Student: The target is a Trm112 family protein from a Thermoproteota archaeon: MVDLRRRLLDVLACPACHHHPLKLEVHFEEEVEWSGQRPTRPLCERYCALNGGPLPEDPEICVECMRRDVVAGSLVCERCGRRYGISEGVPDLLIS

The starting nanobody, numbered sequentially, is: EVQLVESGGGQVETGGSLRLSCQASGSTSSIDATAWFRQRPGKEREFVATILIKYGITTYGSSVKGRFTISRDNAKSTVYLQMNSLKPEDTAVYYCYALLYYDNSWGQGTQVTVSS

Predicted complex (target, then binder):
Amino acid sequence: MVDLRRRLLDVLACPACHHHPLKLEVHFEEEVEWSGQRPTRPLCERYCALNGGPLPEDPEICVECMRRDVVAGSLVCERCGRRYGISEGVPDLLIS
Amino acid sequence: EVQLVESGGGQVETGGSLRLSCQASGSTSSIDATAWFRQRPGKEREFVATILIKYGITTYGSSVKGRFTISRDNAKSTVYLQMNSLKPEDTAVYYCYALLYYDNSWGQGTQVTVSS
């Protein structure tokens, strides 16, 4: 059961034009149990996909991010306009 | 807990090639993605390439498109970065990075130097 984690967007780029970040549109997500250590710093390196912007100053938001797995949605490249579907937690990052 | 060890760096002439390796050990089943970042002299660390372990999907930064290829061996404990058509601007410390379920992990870095 490996639904899409928002943190993955931190290391993704558009397969076609290589733009980062891809924007996330969530259609359906599931709540999952958080059992990890409370973070003392943001868990991402460059981009917060939960907020759609810069890394948060308060890492508590990362606990909420990790409790919400994306089951359905879209990854959207704002540079080239391409859209990549997410179905059953799996992103379709194939170039058409 | 996951440990990452890079190897394969060194000195190469402009136009040459190198292959970097990132060997993972420990709780490697918790790795969702492996990526390469690099830090050029006087610059901030920048994204190079990612492979999504479960799906085998790869993505690349714009500065290396078409020249670098990230891949994974059949044993699935080692991720490679094949670097072709190297330029002096590719001179950097290259870091392996693992995105884990609850955390992340960084390697120690390996130096790549491209001479003109």

Tutor: All structures and binding effects here are computed predictions, not measurements.

Student: After T59I and D103F, does the binder attach better?

Tutor: No, it is predicted to attach about as before. In CDR2, I59 reaches target L12, A13, P15 and L93, whereas threonine hardly meets the surface. In CDR3, F103 keeps the backbone hydrogen bond to target R7 but loses the salt bridge to R41. Gain and loss may cancel. The starting design remains the parent, our best so far.

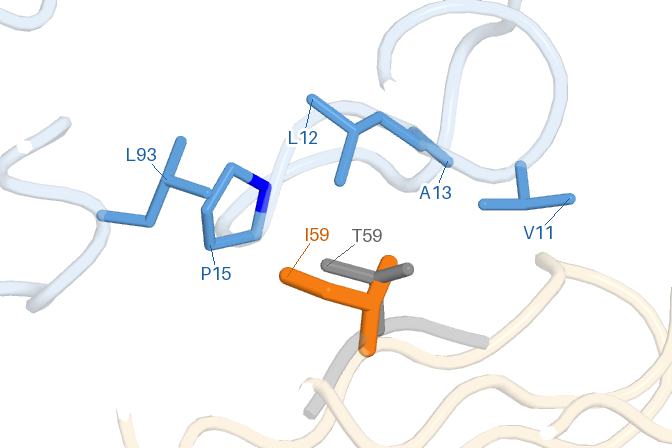
T59I near target L12, A13, P15 and L93, with the old side chain gray, the new one orange and target residues blue. Each close-up shows one of several predicted models, with close polar atoms joined by dashes; the discussion ignores those that don't recur across predictions.

Student: Does the mutant with D32T, T50K and D103T bind more tightly or more loosely?

Tutor: Far more loosely in the prediction, which finds no reliable binding pose. The parent's T50, in CDR2, rests against target V11 and hydrogen-bonds to its backbone. A long, charged lysine may not fit there, though the other substitutions could contribute.

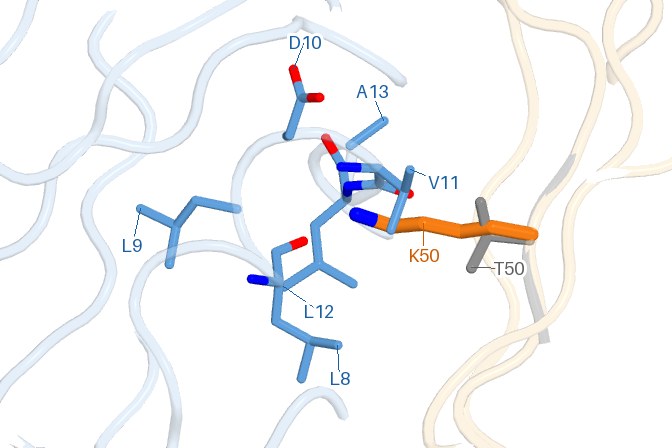
T50K overlaid on the parent's pose, near target D10, V11 and L12.

Student: Suppose I introduce N104E. What happens to binding?

Tutor: Predicted binding decreases sharply. N104, in CDR3, hydrogen-bonds to target R41, E45 and the L43 backbone. Glutamate trades these for a salt bridge to R7, while binder L100 loses its backbone bond to that arginine. The new charge probably pulls the loop out of position.

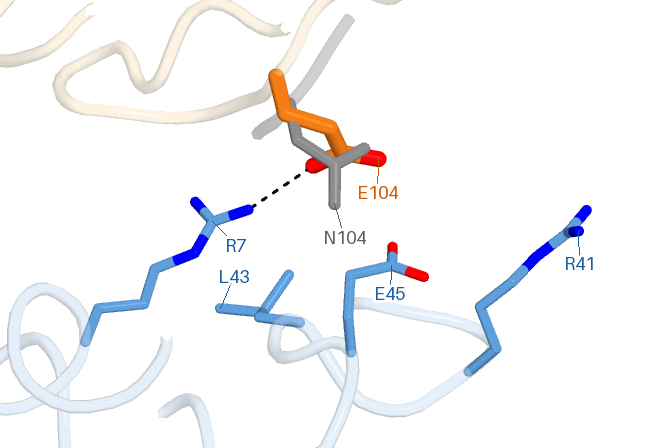
N104E among target R7, R41, L43 and E45.

Student: If I introduce N104F instead, does binding go down?

Tutor: Yes, it is predicted to drop. The ring lies against target R41 and L43, but in this parent that apparently cannot repay the asparagine's lost hydrogen bonds.

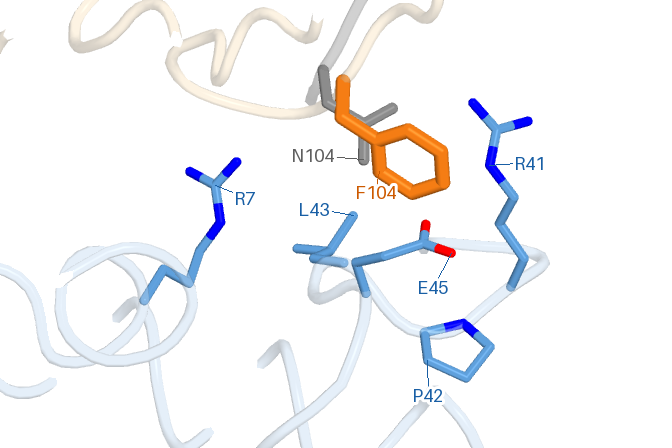
N104F beside target R41, L43 and E45.

Student: Does I57P make the binder attach better?

Tutor: No, it is predicted to attach less well. Both residues touch target L93, but proline restricts the backbone and may reshape CDR2. Binder L52 leaves target L12, and binder Y55 loses its hydrogen bond to the G89 backbone.

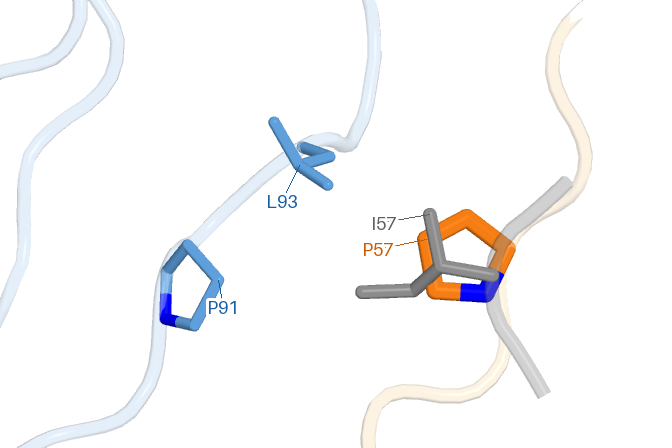
I57P near target P91 and L93.

Student: Is the Y101W mutant tighter or looser than the parent?

Tutor: Tighter, by prediction, so it becomes the parent. Y101, in CDR3, lies against target R5 and hydrogen-bonds to it; W101 instead makes a backbone bond to R7. Binder Y102 also loses its bond to target S35, so the contacts don't readily explain the gain.

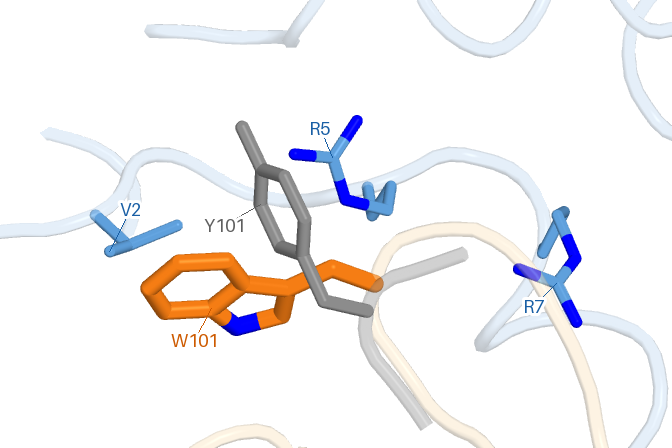
Y101W near target V2, R5 and R7.

Student: What happens to binding with D103N?

Tutor: Predicted binding stays put, and the parent keeps D103. Asparagine gives up the salt bridge to target R41 but retains the backbone bond to R7, suggesting that the charge is dispensable.

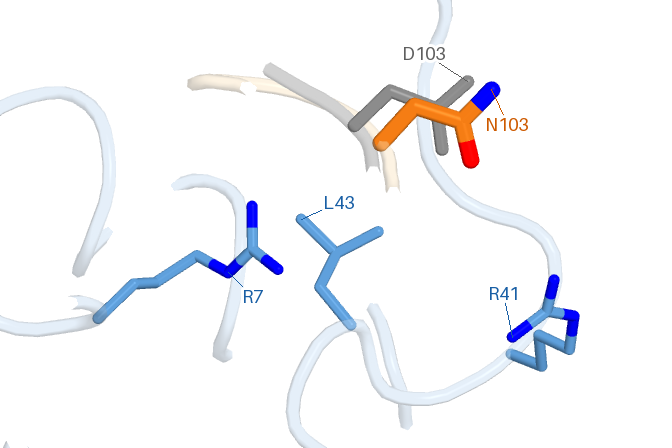
D103N near target R7, R41 and L43.

Student: If I introduce D32L and L99I, does binding go down?

Tutor: No, it is predicted to go up, and both are carried forward. In CDR1, D32 forms a salt bridge with target R5 in this parent, and leucine replaces it with packing against the same arginine. In CDR3, I99 keeps leucine's contacts with target R7 and L8 and adds V11, which binder A35 now touches too. A snugger nonpolar fit may help, but neither substitution is tested alone.

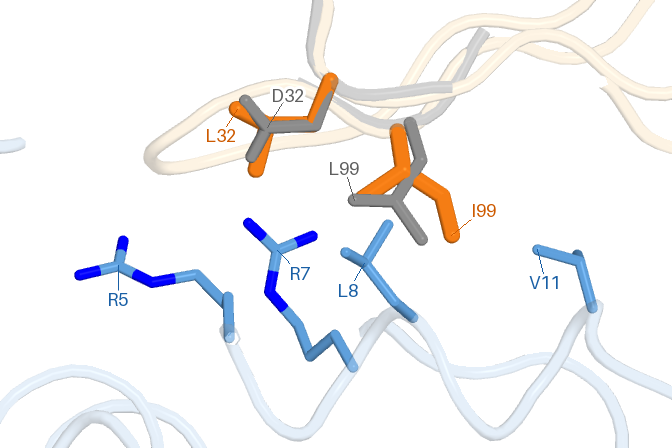
D32L and L99I with target R5, R7, L8 and V11.

Student: After A35V and T59Y, does it attach better?

Tutor: No, it is predicted to attach much less well. V35, in CDR1, still touches target V11, but framework residues F37 and F47 lose it, perhaps through crowding. Y59 lies against target L12 and L93, without the hydrogen bond that this parent's T59 makes to the A13 backbone.

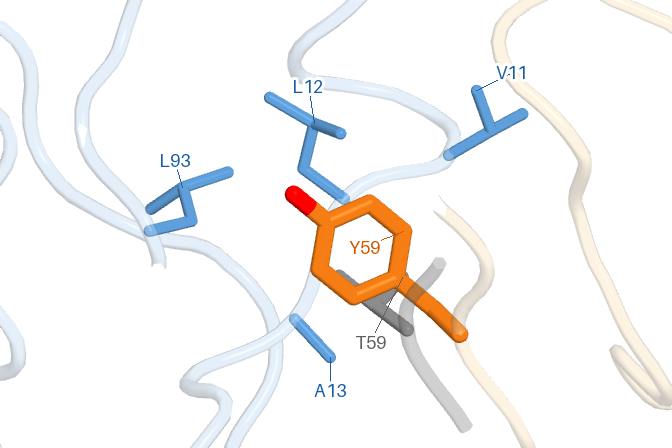
T59Y near target V11, L12, A13 and L93.

Student: Does T59Y with Y102S bind more tightly or more loosely?

Tutor: Far more loosely, the prediction says. Y59 again lacks the bond to target A13. In CDR3, Y102 covers target W34 and G36 and hydrogen-bonds to S35, while the small serine holds only W34. Tyrosine at 59 is suspect, but this second loss could matter too.

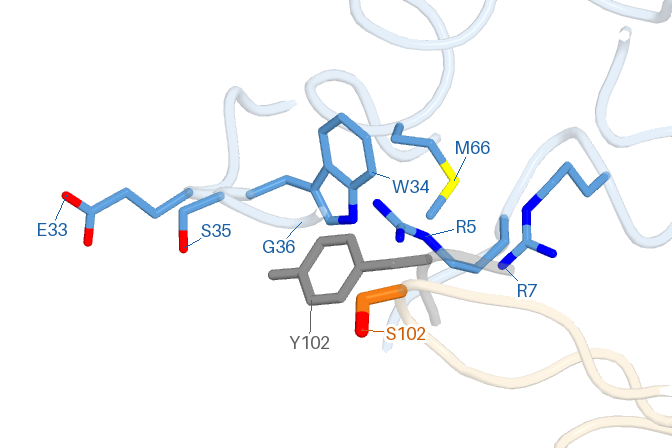
Y102S beside target W34, S35 and G36.

Student: Suppose I introduce L52D and Y102R. What happens?

Tutor: Predicted binding falls steeply, with no dependable pose. L52, in CDR2, sits against target L8 and L12, a greasy patch where a carboxylate would be costly to bury. R102 would also bring positive charge near target R5 and R7. Either could be responsible.

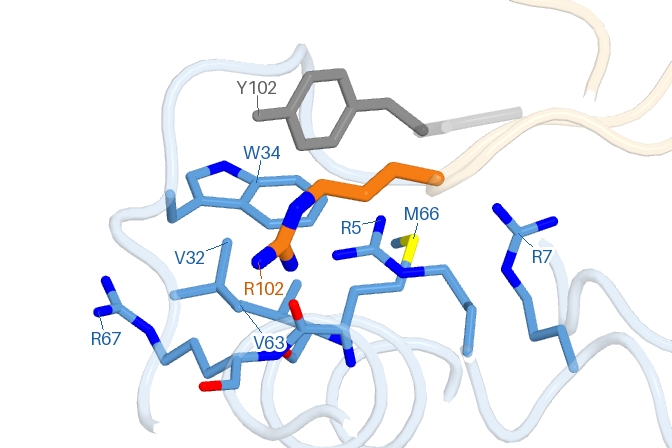
Y102R overlaid on the parent's pose, near target R5, R7 and W34.

Student: With Y97R, Y102L and D103Y, does binding go down?

Tutor: Yes, predicted binding drops a long way. Y97, in CDR3, lies against target V11 and E45. Arginine finds a salt bridge to D10 but sits close to the like-charged R7. L102 retains only target W34, and Y103 loses the backbone bond to R7. The damage may well be shared.

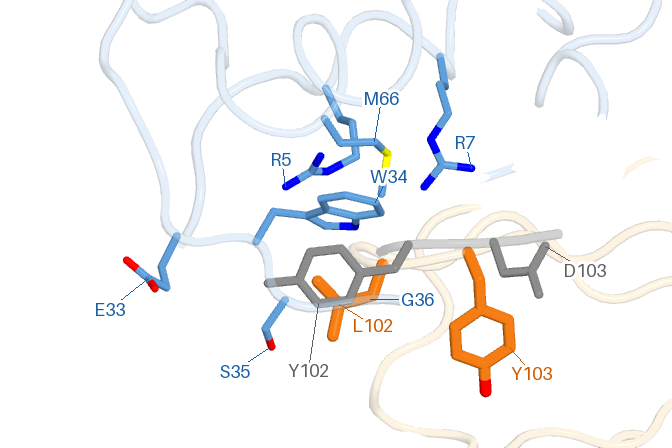
Y102L and D103Y near target R7, W34, S35 and G36.

Student: Does A35W alone make it attach better?

Tutor: No, it is predicted to attach far less well, and no convincing pose emerges. Alanine already touches target V11, so there is probably no room for tryptophan.

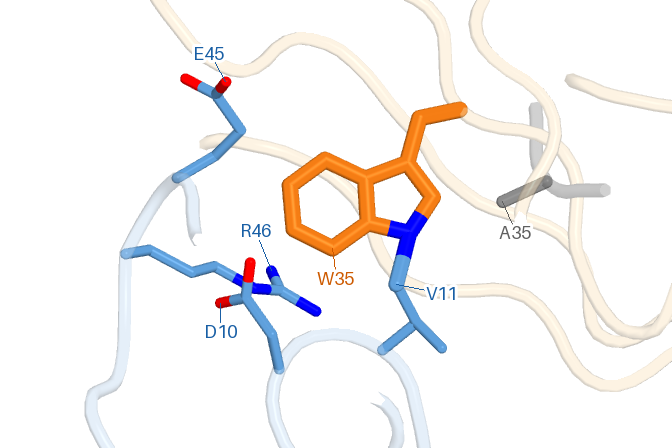
A35W near target D10, V11, E45 and R46.

Student: Is the mutant with A33I, T59D and Y97T tighter or looser?

Tutor: Much looser by prediction, again without a trustworthy pose. A33, in CDR1, only grazes target L8 and V11, yet isoleucine might crowd them. D59 would put a charge beside target A13, and T97 removes the ring that meets V11 and E45. These effects cannot be separated.

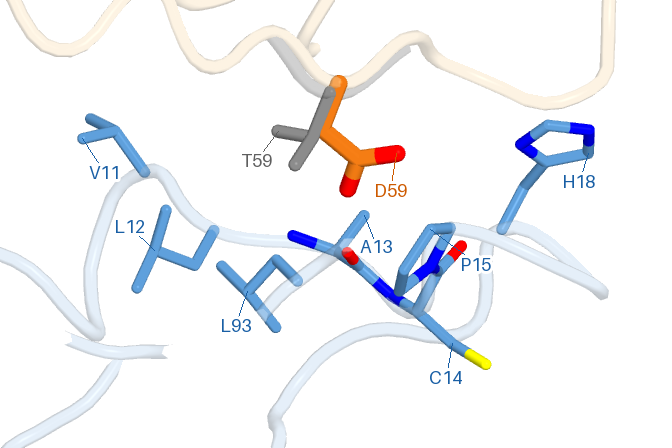
T59D overlaid on the parent's pose, near target L12, A13 and P15.

Student: What happens to binding with A33S and L100N?

Tutor: Predicted binding decreases. Little changes locally: S33 still only brushes target L8 and V11, and N100, in CDR3, keeps the backbone bond to R7. However, binder L52 loses target L8, and Y102 loses W34 and S35, so the more polar side chains may shift the loops.

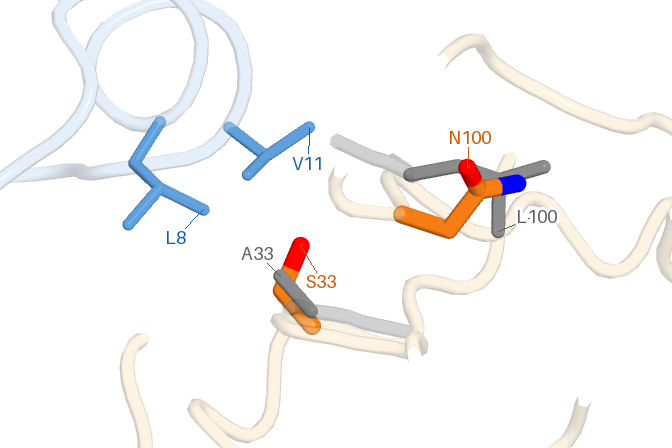
A33S and L100N with target L8 and V11.

Student: If I introduce Y55K, I57P and N104F, does binding go down?

Tutor: No, it is predicted to go up, and all three are kept. In CDR2, K55 retains target V90 but gives up P91 and tyrosine's bond to the V2 backbone, while P57 keeps L93 and lets go of P91. Neighbors take over: binder L52 reaches P91, and K54 hydrogen-bonds to the backbones of target V2 and E88. F104 lies against target R41 and L43.

I57P and N104F each lowered predicted binding earlier, so context seems to matter. In this parent, N104 bonds only to the L43 backbone and may have less to lose. Y55K is never tested alone, so it cannot take the credit.

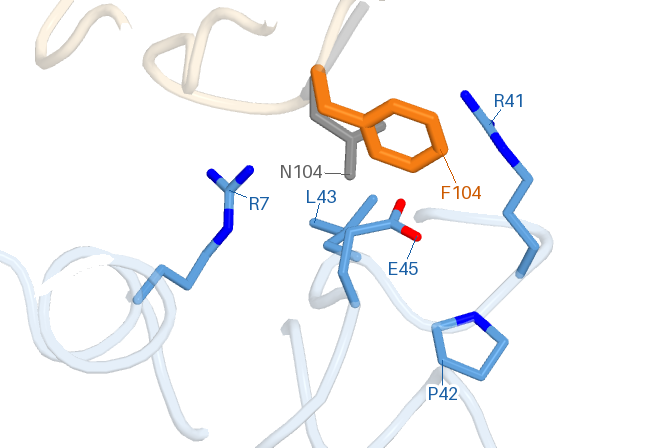
N104F beside target R41, P42 and L43.

Student: Which design is best overall?

Tutor: This last one, with D32L, Y55K, I57P, L99I, Y101W and N104F. It has a confidently modelled interface and far better predicted binding than the start: EVQLVESGGGQVETGGSLRLSCQASGSTSSILATAWFRQRPGKEREFVATILIKKGPTTYGSSVKGRFTISRDNAKSTVYLQMNSLKPEDTAVYYCYAILWYDFSWGQGTQVTVSS

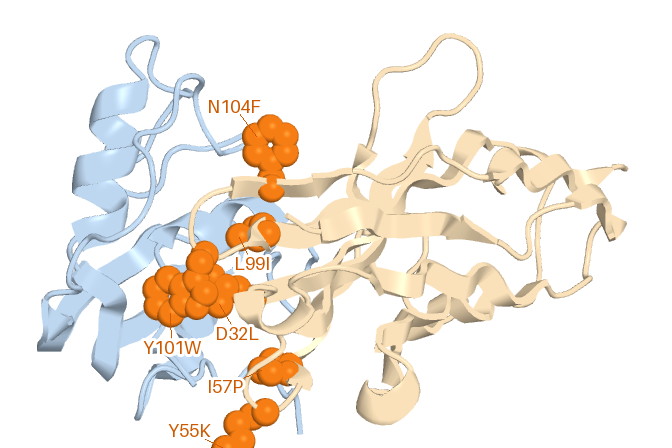
The final complex, with the target pale blue, the binder pale orange and the substituted side chains as orange spheres.

Student: So what does this target want from a binder?

Tutor: The predictions favor a close, mostly nonpolar fit around target L8, V11 and L12, supplied by binder F37, F47, L52, Y97 and I99, with a small alanine at 35. Threonines at 50 and 59 suit the backbone of target V11 and A13. CDR3 holds target R7 through backbone hydrogen bonds, with tryptophan favored at 101 and tyrosine at 102 covering target W34 to G36. Position 103 needs no charge, while proline at 57 and phenylalanine at 104 are favored only in combination with other substitutions.

The predictions argue against bulk at 35 and glutamate at 104. Less certainly, since these come with other changes, they discourage charges at 50, 52 or 97, tyrosine or aspartate at 59, and replacing Y102.